Nanobody design against an Actinomycetes ubiquitin-like domain-containing protein

The starting design was a 125-residue nanobody that sat with its CDR1 and CDR3 loops across a strand and a neighbouring helix of the target, a ubiquitin-like domain-containing protein from Actinomycetes.

Target sequence: MSNAPDQQSEPGKPDQPGSTLEVTVLSPRHPDPVPFSFPNAMTVGEAAQIVADAFGYAPGTPTFKNAAGEVLDRGKPLRGEHVRDGDVLEFVDVGGGV

Starting design: QVQLVESGGGSVQAGGSLRLSCAASGRTLYVLSTAWFRQAPGKERENVAVIRLSDGSAYYAESVKGRFTISRDNAKNTVYLQMNSLKPEDTAVYYCAAAFSPITSTVRESWFLYWGQGTQVTVSS

Here is the predicted structure of the unmutated complex.
Amino acid sequence: MSNAPDQQSEPGKPDQPGSTLEVTVLSPRHPDPVPFSFPNAMTVGEAAQIVADAFGYAPGTPTFKNAAGEVLDRGKPLRGEHVRDGDVLEFVDVGGGV
Amino acid sequence: QVQLVESGGGSVQAGGSLRLSCAASGRTLYVLSTAWFRQAPGKERENVAVIRLSDGSAYYAESVKGRFTISRDNAKNTVYLQMNSLKPEDTAVYYCAAAFSPITSTVRESWFLYWGQGTQVTVSS
Repeated sequence: MSNAPDQQSEPGKPDQPGSTLEVTVLSPRHPDPVPFSFPNAMTVGEAAQIVADAFGYAPGTPTFKNAAGEVLDRGKPLRGEHVRDGDVLEFVDVGGGV
Repeated sequence: QVQLVESGGGSVQAGGSLRLSCAASGRTLYVLSTAWFRQAPGKERENVAVIRLSDGSAYYAESVKGRFTISRDNAKNTVYLQMNSLKPEDTAVYYCAAAFSPITSTVRESWFLYWGQGTQVTVSS
């Protein structure tokens, strides 16, 4: 990471609007971690829907859990939920099923 | 939901050329990389090339460098593999695959969630 506050030219600086985040997504139904890249201004719900579609989940209201086990708020930007480059997120399928 | 359809496979004599196409459809906006893999009979599937769709940056397996070129036409949602100076050891089923992260290095097969059906390439002596 670069300097304070983790700023320029490095991916995964969620404090900077317009940057992208590369995360690794775990799914209970997929044995291997899969990398995804999103704008950090994208909402958690939008990103989770992209992941749901990519894994072939049925429509629903998906979200993620972070490494601490906290369920992220679908309505907030990824940066607003403090998602950082390199984070591991667990996919959570709510309401739609697989 | 992304559908990938390969075309352009066939039979050719050693030293010849083929061009494979991978047409993507469906929800392609978040597909950020496309790769070609191949599987010869009795062998593990291996990556041949990968392209980052935003800028066309590419990475190649050593066995194909200088002979194969991966490219893209984003307006057509299509990725190509130009295969020149073909050798019998290039005989395989070729698959295109899509990833949701920008990739320009060695890859893991599990990073690619969508795959085409494969197209056969046969290179005769």

All structures and binding effects were computed, and none was tested by experiment. Numbering runs sequentially along each chain, not by an antibody scheme.

In CDR3, binder F100 made a backbone-to-backbone hydrogen bond with target S37 and laid its ring against F36, I50 and A54. Binder L113 occupied the adjoining hydrophobic patch, with S101, S110, W111 and Y114 making contacts around them. In CDR1, Y30 rested on target M42 and I50, and R27 formed a salt bridge with target D53. Each variant was made from the current lead, the best design up to that point.

1. L113M changed the binder leucine that lay against target H30, V34, F36, A54 and F55. The mutation was predicted to leave the interaction about as it was, and the starting design remained the current lead. Methionine retained V34, A54 and F55 but not H30 or F36, and binder F100 lost target A54. A flexible hydrophobic side chain was apparently an adequate substitute.

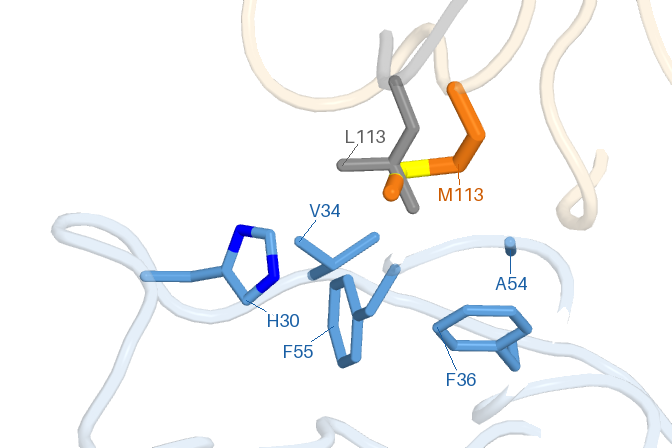
Binder L113M beside target H30, V34, F36, A54 and F55, with the old side chain gray, the new one orange and target residues blue. These views use one predicted model apiece and draw its polar contacts as dashes; the description keeps to bonds found in a majority of the models.

2. L113R put arginine in place of the same leucine, among target V34, F36 and F55. The binder's predicted grip was greatly loosened, and the mutation was dropped. The variant could not be placed reliably on the target. Burying a charge in a largely nonpolar patch was the likely cost.

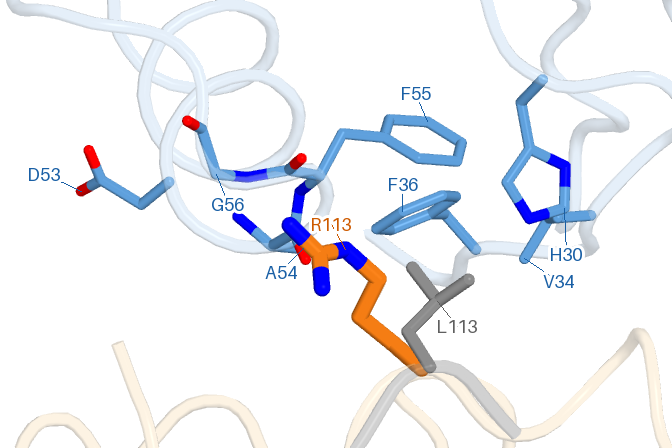
Binder L113R, overlaid on the earlier design's pose, near target H30, V34, F36, A54 and F55.

3. L32A and F100Y were made together. Binder L32 had only grazed target S37, while F100 lay on F36, I50 and A54. Predicted binding was judged better than the current lead's, and both mutations were carried forward. A32 made no lasting contact, and Y100 kept target F36, I50 and the S37 backbone bond. Elsewhere, binder S101 lost target F36 and binder Y114 lost its bond to target D53. These contacts did not explain the gain, and neither mutation could be credited alone.

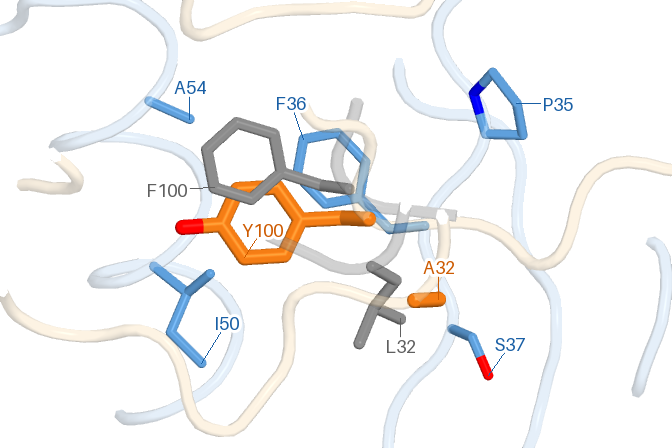
Binder F100Y and L32A with target P35, F36, S37, I50 and A54.

4. Y100W enlarged the binder ring that rested on target F36 and I50. Modelling suggested that this hindered recognition, so tyrosine stayed. Tryptophan held F36 and the S37 backbone bond but lost I50. Binder Y114 regained its bond to target D53, while binder S101 and L113 lost target E22 and F36, respectively. In this loop sequence, the larger ring may have unsettled its neighbours.

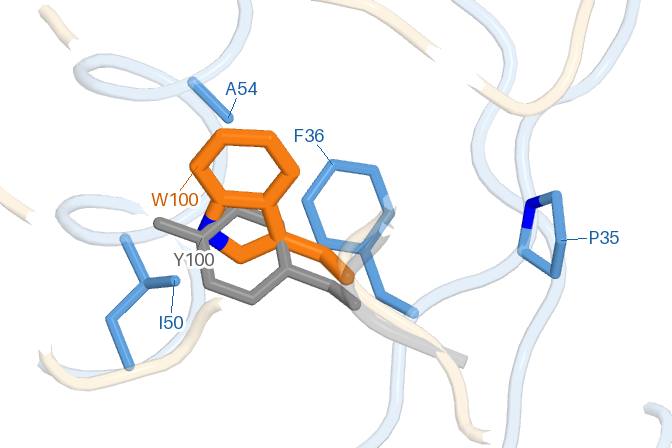
Binder Y100W near target P35, F36, I50 and A54.

5. Y100F removed the hydroxyl from the ring on target F36 and I50, and S110L replaced a serine hydrogen-bonded to target D32. With both in place, the binder was predicted to fall far short of the current lead. F100 recovered target A54, and L110 touched target H30 and D32, bonding to H30 through its backbone. Trading a hydrogen bond to aspartate for a nonpolar neighbour may have outweighed the added contacts, though the reversion could also have contributed.

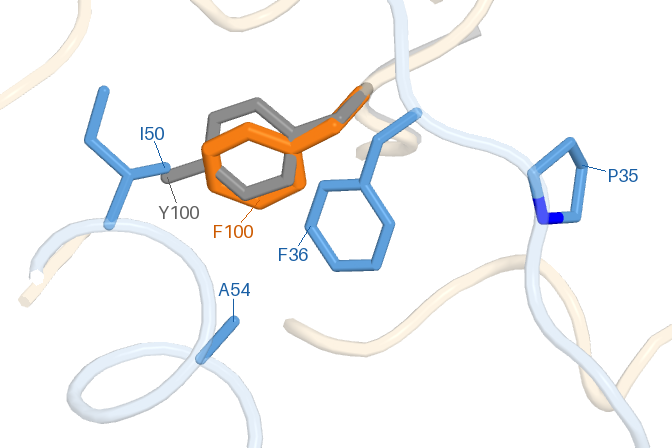
Binder Y100F beside target P35, F36, I50 and A54.

6. Y30F and S110Y changed the tyrosine lying on target P39, M42 and I50 and the serine bonded to target D32. There was reason to expect much weaker binding, and neither was kept. No dependable bound arrangement emerged. A bulky ring at binder position 110 may have crowded the target loop, but its effect could not be separated from that of Y30F.

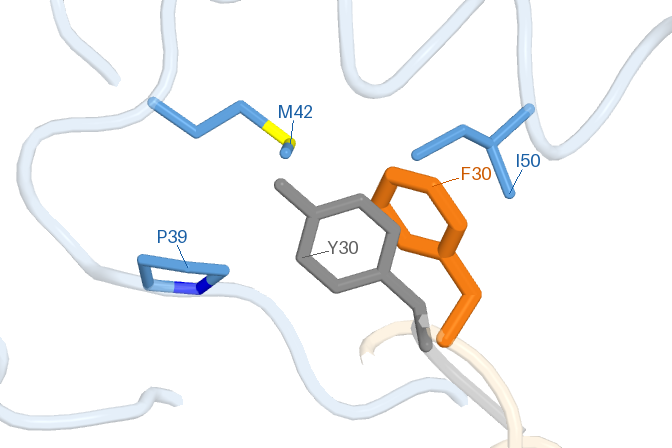
Binder Y30F with target P39, M42 and I50.

7. R27Y, Y30F and Y100W altered the salt bridge to target D53 and the two binder rings that shared target I50. Together they were predicted to weaken the interaction, and the current lead stood. Y27 found no steady partner, F30 preserved the tyrosine's contacts, and W100 lay on target F36 and A54 while binder L113 lost F36. The missing salt bridge may have mattered, although Y100W alone had already been unfavorable in this background.

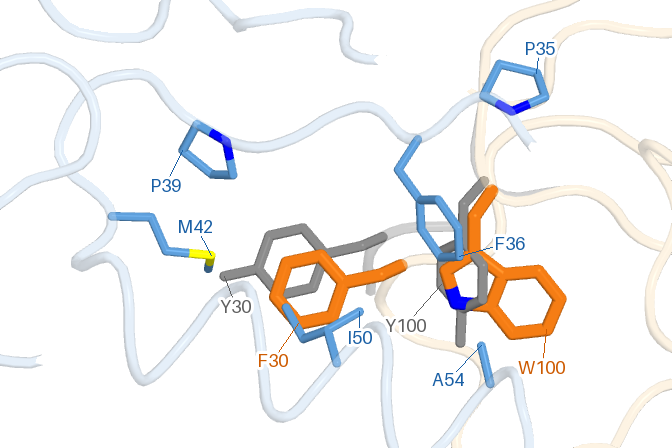
Binder Y100W and Y30F among target P35, F36, P39, M42, I50 and A54.

8. Y100G, L113N and Y114F changed the residues covering target F36 and its hydrophobic surroundings, along with the tyrosine on target A54. The modelled grip was loosened severely, and the variant was set aside. Its position on the target was uncertain. Removing one ring and making the leucine position polar probably stripped away much of the hydrophobic centre of the interface.

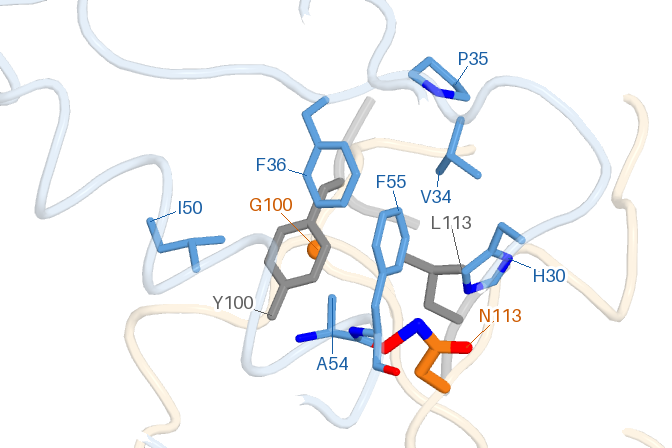
Binder L113N and Y100G with target H30, V34, F36, I50, A54 and F55.

9. R27M and Y30D replaced the arginine paired with target D53 and the ring on target P39, M42 and I50. Against the current lead, predicted binding was judged far worse. Modelling gave no trustworthy complex. The pair removed a positive charge and introduced a negative one near a nonpolar patch and an acidic residue, a plausible mismatch with both.

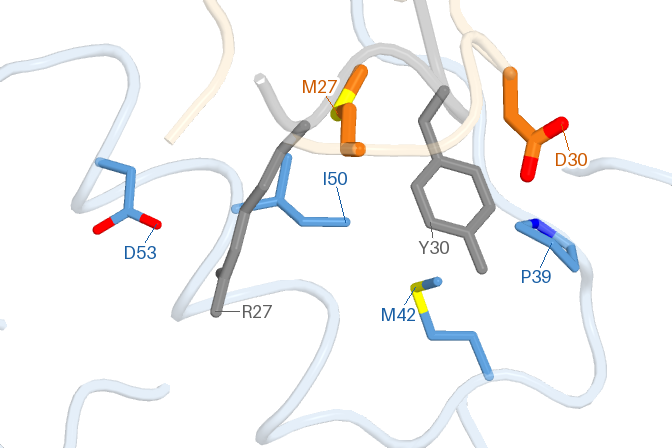
Binder Y30D and R27M near target P39, M42, I50 and D53.

10. Y30V, S110H and W111M changed binder residues that touched the target's M42 patch, D32 and P35, respectively. Modelling suggested that they greatly hindered recognition, and all were discarded. New contacts could not be assigned with confidence. Shrinking two aromatic side chains while enlarging the serine may have spoiled the fit in several places.

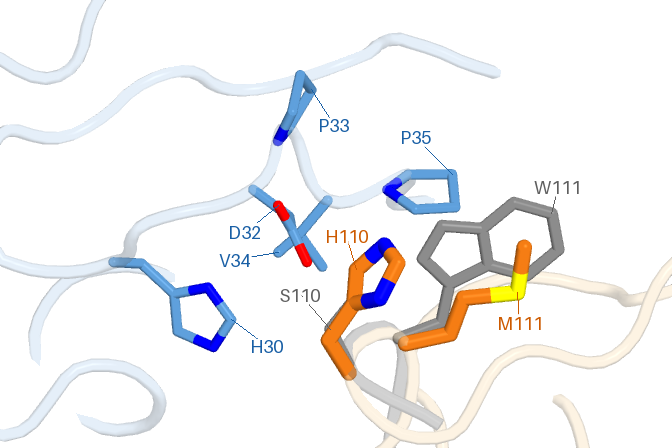
Binder S110H and W111M, overlaid on the earlier design's pose, with target H30, D32, P33, V34 and P35.

11. R27H, Y30W and S110T altered the partners of target D53, the M42 patch and D32, respectively. With these in place, the binder was predicted to underperform the current lead by a wide margin. W30 and T110 kept their predecessors' contacts, but H27 had no stable partner and binder L113 lost target A54. The broken salt bridge was a likely contributor, since histidine is shorter than arginine and mostly uncharged.

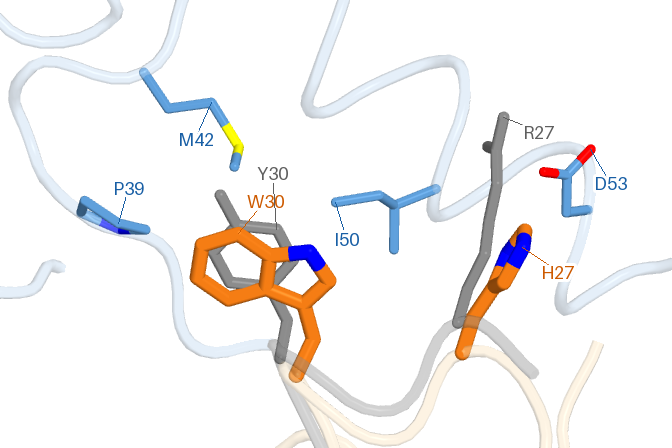
Binder Y30W and R27H beside target P39, M42, I50 and D53.

12. Y114Q replaced the binder tyrosine that leaned on target A54. There was reason to expect stronger binding, and this variant became the current lead. Glutamine hydrogen-bonded to the A54 backbone, the binder's N-terminal Q1 gained hydrogen bonds with target D53, and binder S101 again touched target F36. A slimmer polar side chain probably suited the exposed backbone at the end of the helix, and may have made room for Q1.

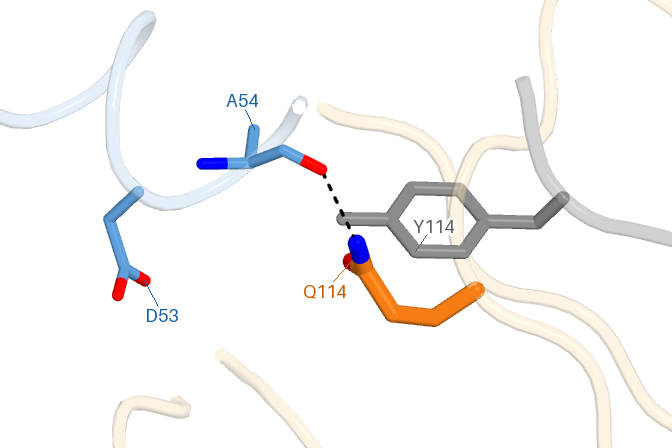
Binder Y114Q next to target D53 and A54.

13. Y59Q changed a CDR2 residue with no regular target contact, and Y100L replaced the ring that now lay on target F36, I50 and A54. The pair was predicted to weaken the interaction sharply and was not kept. Q59 made no lasting contact either. Leucine retained only F36 and the S37 backbone bond, and binder Q1 came away from target D53. Poorer coverage at position 100 seemed the likelier cause.

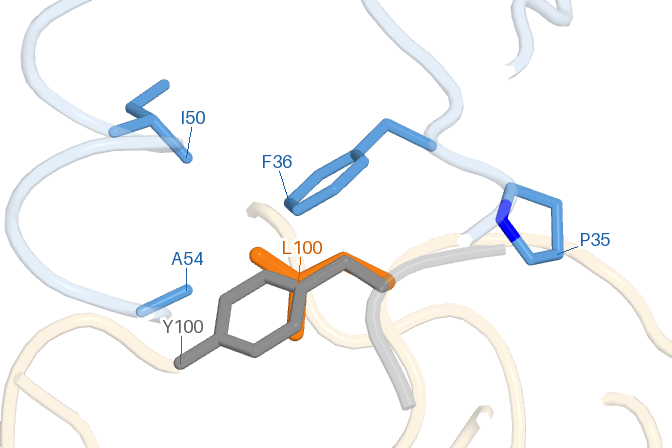
Binder Y100L with target P35, F36, I50 and A54.

14. S101L replaced a serine that bonded to target E22 and touched P35 and F36, while Q114T shortened the glutamine bonded to target A54. The predicted grip was loosened, so the current lead stayed. The binder shifted on the target, with L101 touching only P35 and T114 left without a steady partner. Binder P102 lost target E22, and binder S110 lost its bond to target D32. Bulk at 101 and shorter reach at 114 could both have contributed.

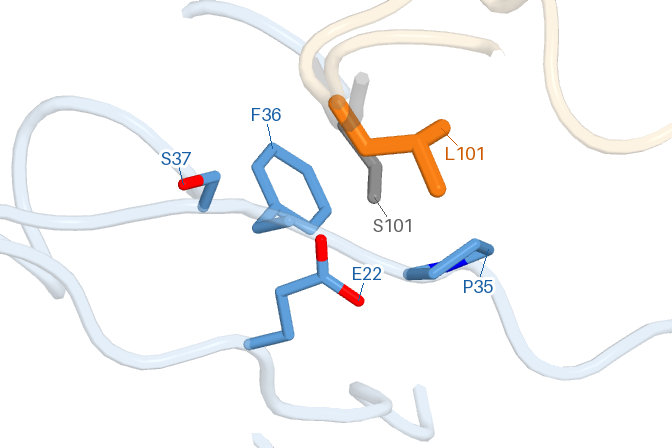
Binder S101L near target E22, P35, F36 and S37.

15. R52S, Y100L and S105V combined two binder positions lacking steady target contacts with the ring on target F36, I50 and A54. Computed binding was judged far worse than the current lead's. S52 and V105 remained unengaged, while L100 again lost I50 and A54. Binder L113 also lost target F36, and binder Q1 lost a bond to target D53. The resemblance to variant 13 pointed to their shared leucine.

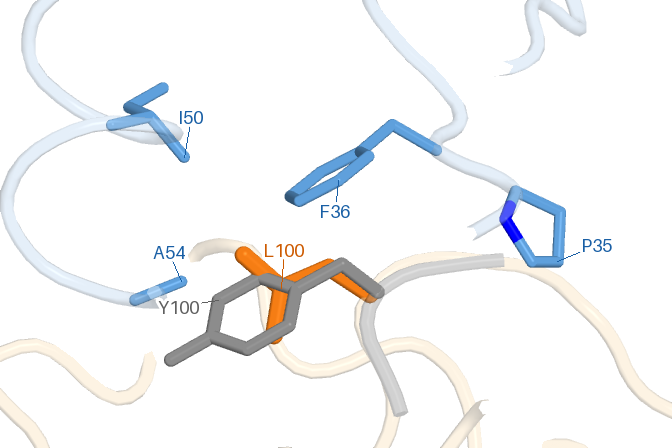
Binder Y100L beside target P35, F36, I50 and A54.

16. Y100L was then made alone, at the same ring on target F36, I50 and A54. Modelling suggested that it severely hindered recognition, and it was rejected. Leucine again kept only F36 and the S37 backbone bond, and binder Q1 lost target D53. This mutation was thus enough to account for variants 13 and 15. A branched aliphatic side chain probably could not span strand and helix as a flat ring did.

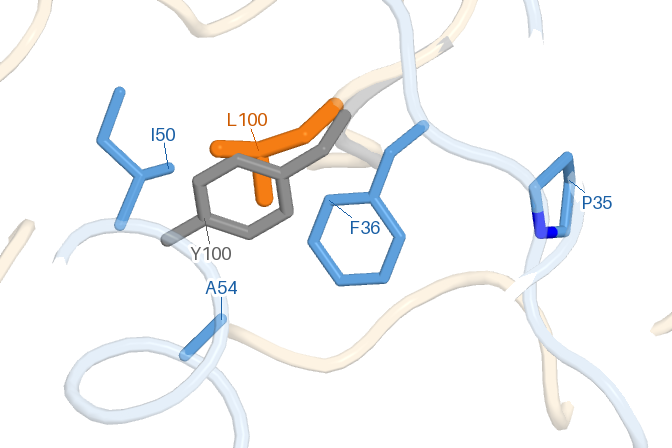
Binder Y100L shown against target P35, F36, I50 and A54.

17. Y100W, S101A and T104G changed that ring, the serine bonded to target E22, and a threonine with no steady target contact. With these in place, the binder was predicted to outbind the current lead, and all three were carried forward. W100 kept target F36, A54 and the S37 bond, A101 touched P35 and F36, and G104 remained unengaged. The I50 contact at position 100 and the hydrogen bonds from binder positions 1 and 101 were lost, so contacts did not explain the gain. Alanine, glycine or the earlier Y114Q may have helped the loop accommodate a tryptophan that had fared worse in variant 4.

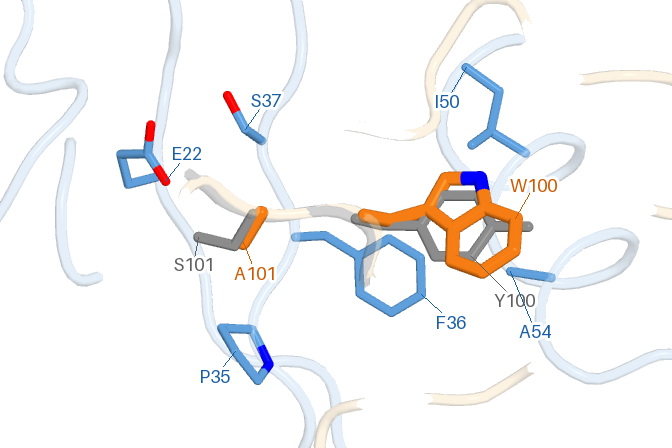
Binder Y100W and S101A with target E22, P35, F36, S37, I50 and A54.

18. Y30K replaced the binder ring spread over target P39, M42 and I50. There was reason to expect weaker binding, and tyrosine was retained. Lysine reached only I50, although binder S110 gained a backbone hydrogen bond to target H30. A narrow, charged side chain probably covered this nonpolar surface less well.

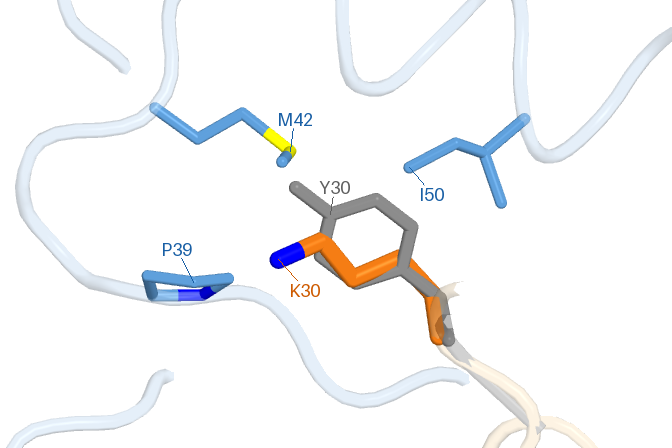
Binder Y30K near target P39, M42 and I50.

19. A101L enlarged the binder alanine sitting on target P35 and F36. It was predicted to weaken the interaction greatly and was not adopted. Leucine touched the same residues, but binder P102 lost target E22 and binder S110 lost its bond to target D32. Both losses had also accompanied leucine in variant 14, suggesting that bulk here displaced other parts of CDR3.

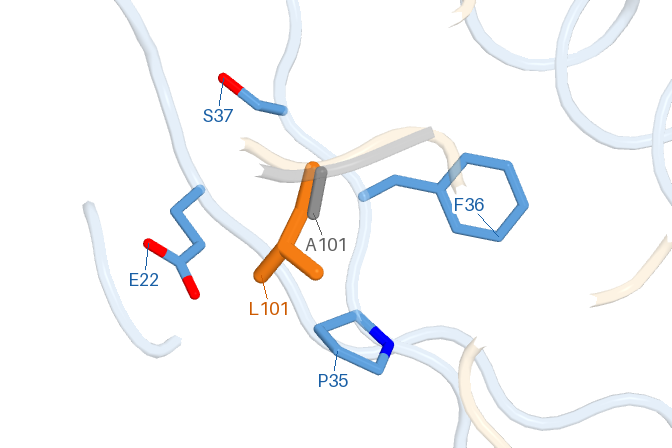
Binder A101L beside target E22, P35, F36 and S37.

The best design overall was variant 17, which carried L32A, F100W, S101A, T104G and Y114Q relative to the start. Its predicted binding was far better than the starting design's, and its interface was modelled with confidence.

Final design: QVQLVESGGGSVQAGGSLRLSCAASGRTLYVASTAWFRQAPGKERENVAVIRLSDGSAYYAESVKGRFTISRDNAKNTVYLQMNSLKPEDTAVYYCAAAWAPIGSTVRESWFLQWGQGTQVTVSS

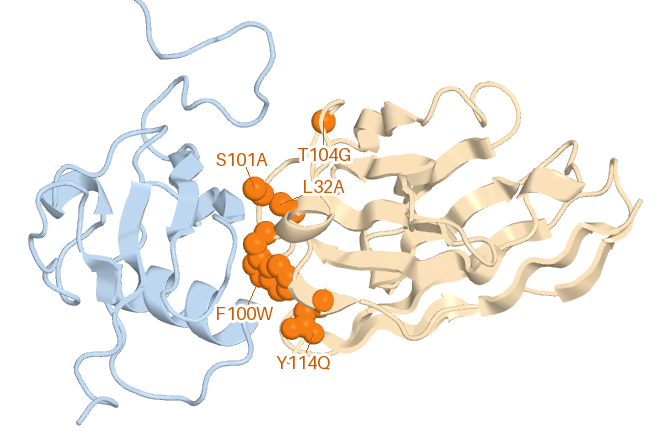
The whole final complex, with the target pale blue, the binder pale orange and the side chains that differ from the start as orange spheres.

The predictions favored a binder that covered the hydrophobic surface around target F36 and A54 while pairing its backbone with target S37. Binder position 100 did best with an aromatic ring, the choice between tyrosine and tryptophan apparently depending on the surrounding loop. Position 113 suited leucine or methionine, and position 101 a small residue such as alanine or serine. An aromatic residue at binder position 30 covered target P39, M42 and I50, and binder W111 lay on target P35.

Around that centre, the favored design had glutamine at binder position 114 for the target A54 backbone, arginine at 27 for target D53, and serine at 110 for target D32. The evidence for binder positions 27, 110 and 111 was less direct, because they were changed only alongside other residues. The predictions argued against leucine at 100 or 101 and against the charged residues tried at 30 and 113, and more tentatively against bulk at 110 or giving up the salt bridge at 27.